# Interface mutations in a minibinder against an invasion associated locus B family protein

The starting design is a 72-residue minibinder that lays its third helix across the strands of its target, an invasion associated locus B family protein from Rhodobacterales. All structures and binding effects described here come from computed models of the complex, not from measurement.

Target sequence: MTRFSRHLLHTVLALALCGGVAPQAIAQDTETFGAWTKICSGEGEAQTCLISQVLQDTDGNNVAEVSIADVIDGGDTVGAISIATPLDTLLLPGVRFKVDEFDENRLPFNFCQPGGCVVQIGLTQDNIDAFEGATAAAVTIVPIAAPDAEVALTLSFDGFTAAFASLQPE

Starting design: QDNLYPFYPDDPEEFLRMFEEFKKRAKTEEDRKFLEEMMEEFKENEKEGGNPRLFFRIMFFFMVFLIKSLRR

Modelled complex:
Amino acid sequence: MTRFSRHLLHTVLALALCGGVAPQAIAQDTETFGAWTKICSGEGEAQTCLISQVLQDTDGNNVAEVSIADVIDGGDTVGAISIATPLDTLLLPGVRFKVDEFDENRLPFNFCQPGGCVVQIGLTQDNIDAFEGATAAAVTIVPIAAPDAEVALTLSFDGFTAAFASLQPE
Amino acid sequence: QDNLYPFYPDDPEEFLRMFEEFKKRAKTEEDRKFLEEMMEEFKENEKEGGNPRLFFRIMFFFMVFLIKSLRR
Repeated sequence: MTRFSRHLLHTVLALALCGGVAPQAIAQDTETFGAWTKICSGEGEAQTCLISQVLQDTDGNNVAEVSIADVIDGGDTVGAISIATPLDTLLLPGVRFKVDEFDENRLPFNFCQPGGCVVQIGLTQDNIDAFEGATAAAVTIVPIAAPDAEVALTLSFDGFTAAFASLQPE
Repeated sequence: QDNLYPFYPDDPEEFLRMFEEFKKRAKTEEDRKFLEEMMEEFKENEKEGGNPRLFFRIMFFFMVFLIKSLRR
């Protein structure tokens, strides 16, 4: 009864527990909603949460990160989106963002730092509603080394409605 | 669409000074502790040569915190 499957299971569990010495993200709490990870820091009224998704190319390399928060600025903004890309990305094409079969939007980069470039923009309720009804977005960037070869990434909206709702205070 | 692009220092020491100024103006102990946690995360990330994704996540957390704090 203890031939190979139970031995392998116990050994794998022990190795998984002992593997905790690797560098870890400092973010406090995480929770998964489909394709989205909720990350929180702080306590009480200072608690700040976001939902995040790492975007991979077809080879499985991490290329970009998309983060969304519920942000209310007194105007039309009810959320914010941050899209971080590699440093060696052509700026003029921006980030092309296409939700399902809807029109493509060109999102201009806000700034770059040594670690990459970022788009940060506000989201209206109409934007949130569109994401809640969507399956995926094509996220396209243009690398400087191969300007004729676009990098097309997929942002999944699986679990987005629950993830975004979880950001709102009770 | 509002532009949520804040002024970001490009010097680590200037970035930490920015956190210190906000910490001095914090309304609550909870706000002050949040800012201290973000400062410590930033310092730790800088020691290891920096993880670019963690850096942008820290900056985005800070922006979200500031907007919510101003609304309280």

On binder helix 3, F56, F60, F61 and V64 present a nonpolar face, while R53 and R57 form salt bridges with target E65. Helix 2 lies beside target S41 and T48, and the binder's N-terminal loop reaches target N110 and F111. Each variant is built on, and compared with, the current lead, initially the starting design.

## Helix 3 and the N-terminal loop

R53F/F55H is predicted to be favorable for binding the target. Binder position 53 gives up its salt bridge with target E65 and instead rests a ring along target N62, V63, A64 and E65. Binder H55 hydrogen-bonds to target Q113, against which phenylalanine only packed. Both exchanges look chemically apt, but the pose also shifts, and neither can be credited alone. The variant becomes the current lead.

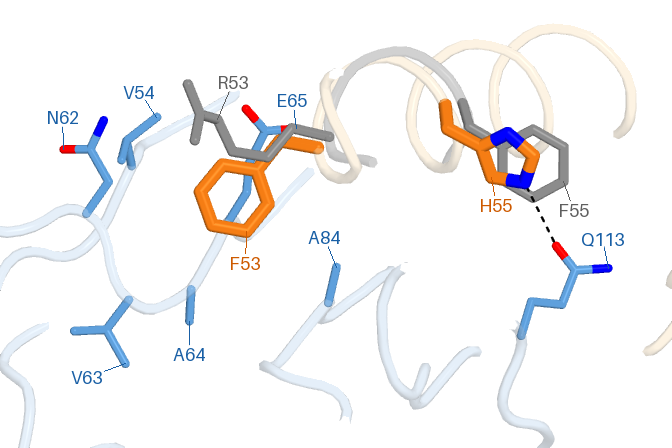
R53F/F55H beside target N62 to E65 and Q113, with old side chains in gray, new ones in orange and target residues in blue. Dashes in these pictures mark polar contacts in a single prediction; the discussion ignores those that don't recur across predictions.

Y8S/M63I leaves predicted binding basically where it was. Serine loses the packing of binder Y8 on target F111 and Q120, along with its hydrogen bond to Q120. Binder M63 only grazed target A80, and isoleucine makes no lasting contact. The tyrosine's contacts thus appear dispensable here, and the current lead stands.

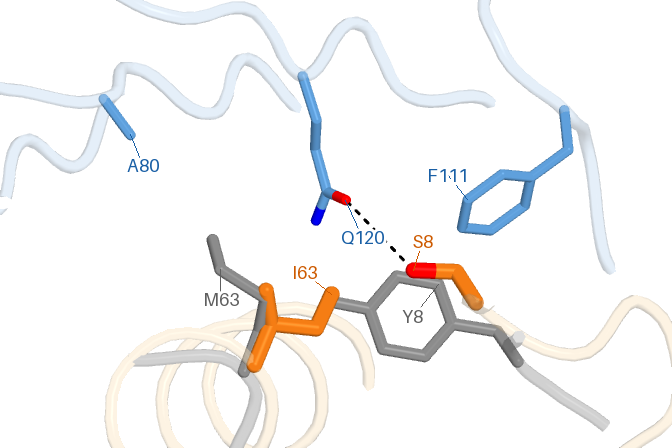
Y8S/M63I with target A80, F111 and Q120.

Should D10K/F60I be adopted, the target is expected to be held far more weakly. Binder F60 spans target L50, S67 to A69, A80 to S82 and Q120, whereas isoleucine reaches only L50 and S82. A short, branched side chain probably cannot cover this patch as a flat ring does. Binder D10 had only a marginal contact with target Q113 to lose. Neither mutation is kept.

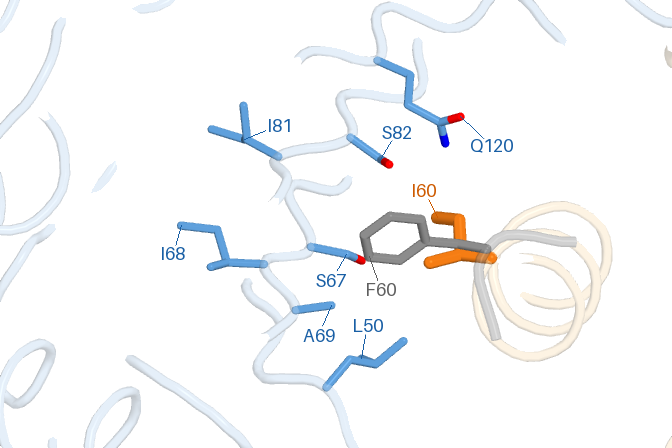
F60I with target L50, S67 to A69, I81, S82 and Q120.

F65Y/I67F is modelled as probably a better binder. Binder F67 keeps the isoleucine's contact with target V71 and extends to target D73, while Y65 merely brushes target A46, on which phenylalanine packed. The longer reach at position 67 is a plausible source of the gain, though it is not tested alone. Both mutations enter the current lead.

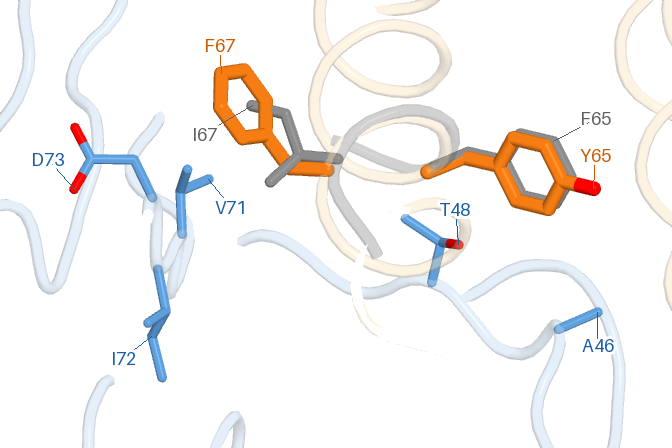
F65Y/I67F with target A46, T48 and V71 to D73.

For F61Y/R72Q, the computed result is weaker binding to the target. Binder Y61 stays against target I39, T48 and L50 and adds a hydrogen bond to the I39 backbone, but Q72 loses the arginine's salt bridge with target E45. Either the lost charge pair or the cost of burying a hydroxyl could be responsible. The variant is set aside.

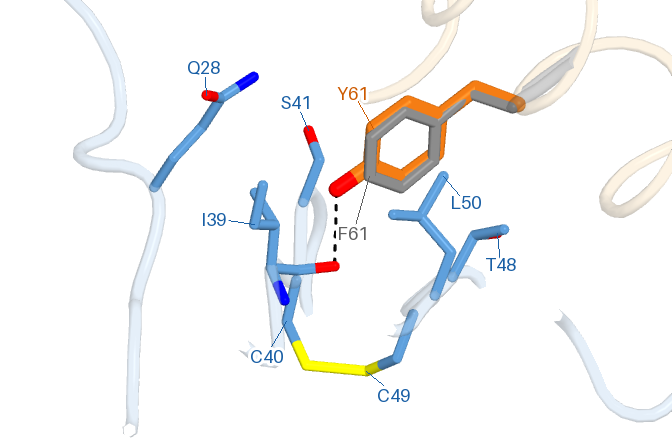
F61Y with target I39 to S41 and T48 to L50.

Per the model, N3A/F53M probably leaves recognition of the target intact. Binder M53 retains target E65 and A84 but lets go of N62 to A64. Binder position 3 remains peripheral, while its neighbor L4 gains a backbone hydrogen bond with target Q120. Methionine may be an adequate nonpolar substitute, or the new bond may offset a loss. The current lead is unchanged.

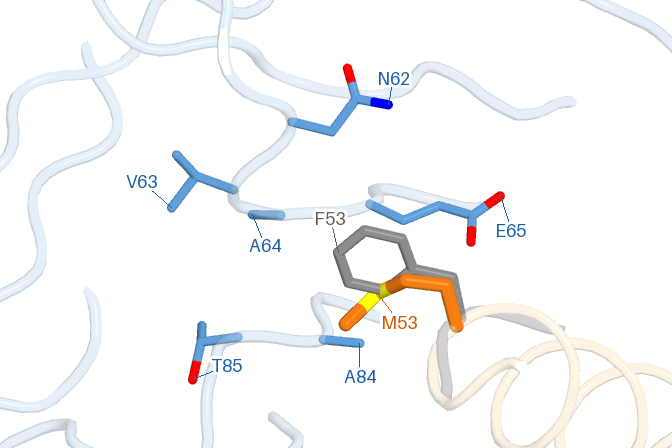
F53M with target N62 to E65, A84 and T85.

## Helix 2 and the edges of the interface

N3W/D31W is predicted to be strongly unfavorable for binding. Binder N3 lay at the fringe of target N110 and Q120, and binder D31 at the fringe of target A46. The variant cannot be placed reliably on the target, so no new contacts explain the result, although crowding by the large indole rings is possible. It is discarded.

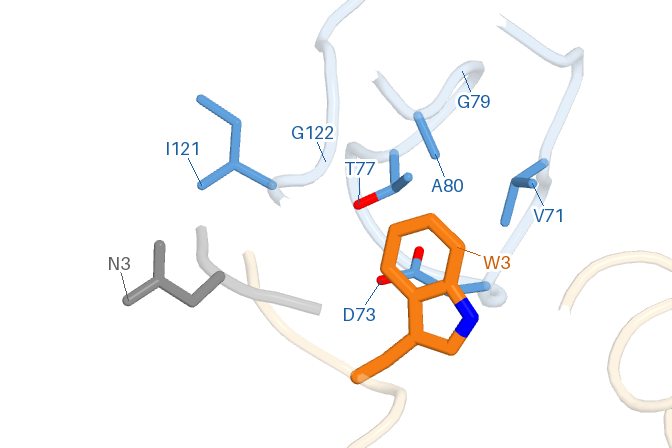
N3W laid onto the earlier design's pose, with target T77, A80, I121 and G122 among the residues drawn.

E37Q/F61V pushes modelled binding essentially neither up nor down. Binder V61 keeps target T48 and L50 while losing I39 and C49, and binder position 37 stays marginal. Binder Y65 now settles against target A46 and T48, and binder E30 against target G44, which may compensate. A ring at position 61 seems optional, but the variant is not carried forward.

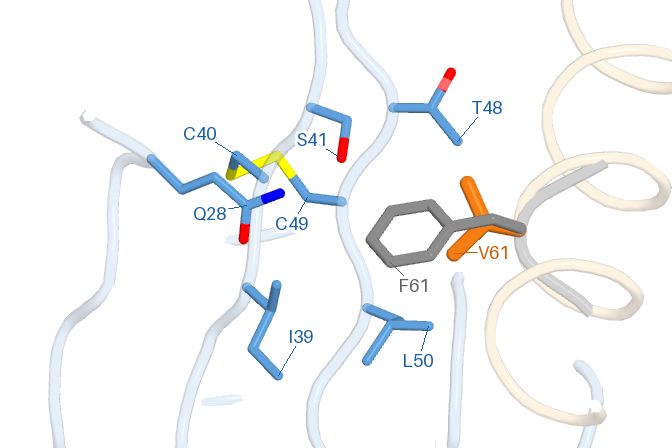
F61V with target I39 to S41 and T48 to L50.

With Y8K/F53K in place, the predicted hold on the target is far weaker. Binder K8 loses the tyrosine's contacts with target F111 and Q120, and K53 only skims the stretch that phenylalanine covered. Binder L4 also leaves target A80, I121 and G122. Since variants carrying S8 or M53 are tolerated, the added positive charge is a likelier cause than ring loss alone. The current lead stays.

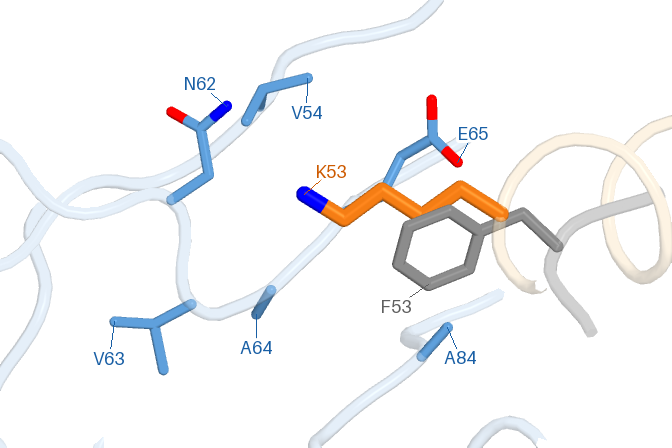
F53K with target V54, N62 to E65 and A84.

E30R/F67Y is modelled as probably a neutral change. Binder position 30, previously in faint contact, now forms a salt bridge with target E45, but binder R72 loses its own bridge to that residue, suggesting a simple exchange of partners. Binder Y67 covers target V71 and D73 as phenylalanine did. Neither mutation is retained.

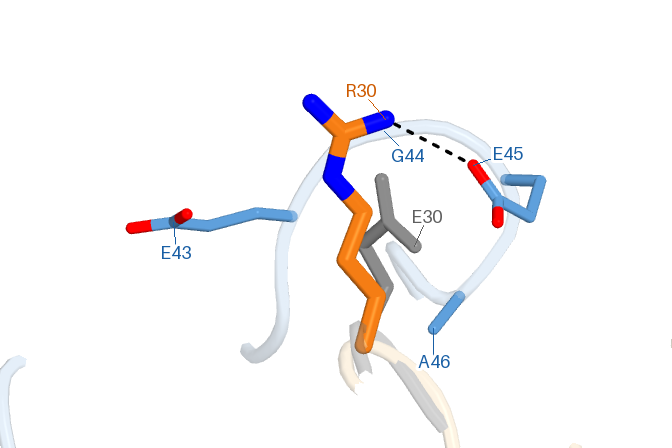
E30R beside the target loop from E43 to A46.

## The central face of helix 3

Computation gives F56L/K68Y much weaker binding to the target. In the current lead, binder F56 lies against target A84, F111, Q113, G115, G116 and V118, and binder K68 hydrogen-bonds to the backbone of target Q47. The variant yields no trustworthy pose, so the damage cannot be assigned to either site, and it is dropped.

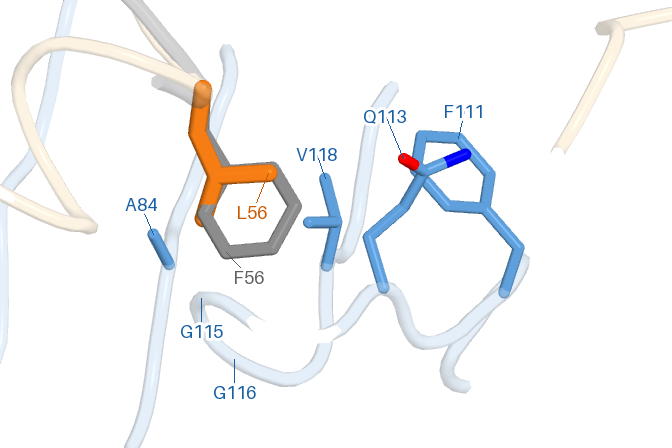
F56L with target A84, F111, Q113, G115, G116 and V118.

According to the model, D2V/F60H probably impairs recognition of the target severely. Binder H60 gains a hydrogen bond to target S67 but loses target I68, A69, A80, I81 and Q120. Binder position 2 stays marginal, although L4 slips off target I121 and G122. Taken with the F60I variant, this suggests that the site needs a side chain both large and nonpolar. The variant is rejected.

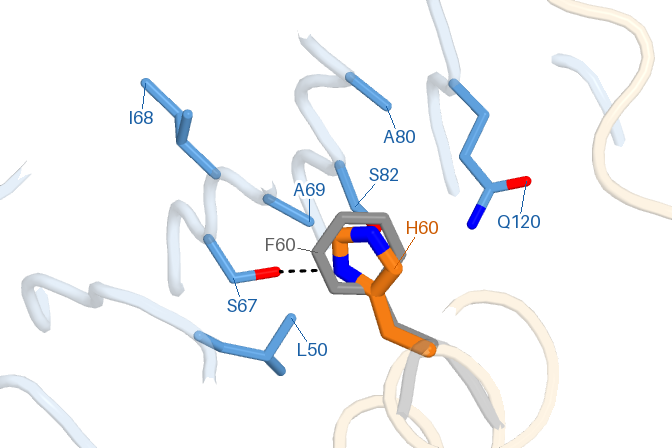
F60H with target L50, S67 to A69, A80, S82 and Q120.

P52E/F56L is predicted to be unfavorable for binding. Binder E52 still meets target G115, as proline did, while L56 no longer reaches target A84 and F111. Both variants containing F56L fare worse, which points to a need for the ring, though neither isolates it. The current lead is retained.

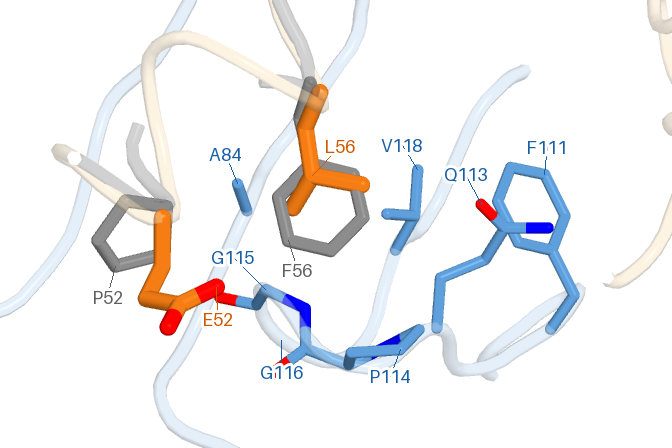
P52E/F56L with target A84, F111, Q113 to G116 and V118.

## Helix 1 and the periphery

P12D/F22E pushes predicted binding upward. Both positions lie on binder helix 1, and neither makes steady contact with the target before or after mutation. Binder Y8 switches its hydrogen bond from target Q120 to N110, but the contacts do not clearly explain the gain. An indirect effect of charge or helix placement is possible. The variant becomes the current lead.

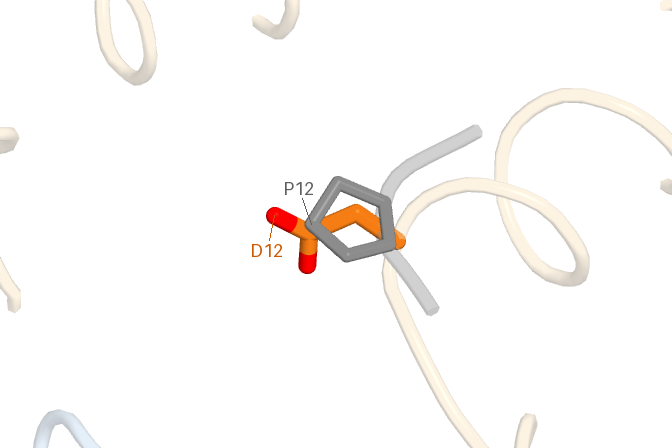
P12D, with no target residue close enough to be drawn.

Should D10K/E30D be adopted, the target is expected to be held about equally tightly. Binder position 10 stays clear of the target, while D30 packs against target E43, which glutamate only grazed. The tolerance of D10K here supports F60I as the cause of the earlier D10K/F60I loss. These mutations are not kept.

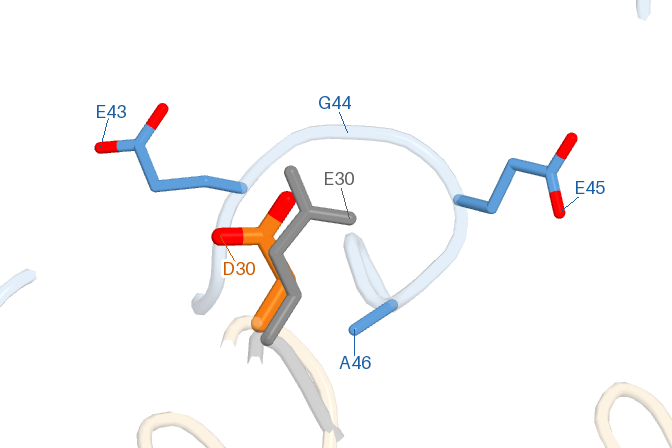
E30D beside target E43 to A46.

## The interface as a whole

The best design carries P12D/F22E/R53F/F55H/F65Y/I67F. It is predicted to bind far better than the starting design, and its interface is modelled with confidence.

Final design: QDNLYPFYPDDDEEFLRMFEEEKKRAKTEEDRKFLEEMMEEFKENEKEGGNPFLHFRIMFFFMVYLFKSLRR

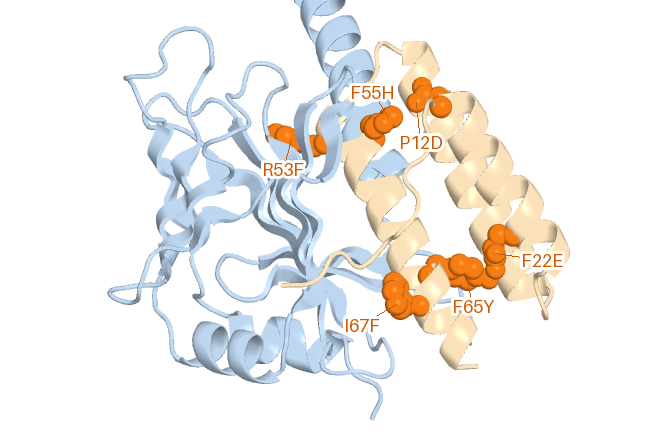
The final complex, with the target in pale blue, the binder in pale orange and side chains that differ from the start as orange spheres.

The predictions favor a binder whose helix 3 presses F60 onto the target patch around L50, A69 and A80, and F56 onto the patch around A84, F111 and V118. Beside this core, they favor a nonpolar residue at binder position 53, a hydrogen-bonding partner for target Q113 at 55, and an aromatic ring at 67 over target V71 and D73. Binder position 61 accepts phenylalanine or valine, and an arginine near target E45 may help. The acidic pair on helix 1 is also favored, for reasons that remain unclear.

The predictions disfavor variants with smaller or more polar residues at binder positions 56 and 60, lysines at 8 and 53, tryptophans at 3 and 31, or F61Y combined with R72Q. Because every variant pairs two mutations, these preferences for individual positions remain inferences.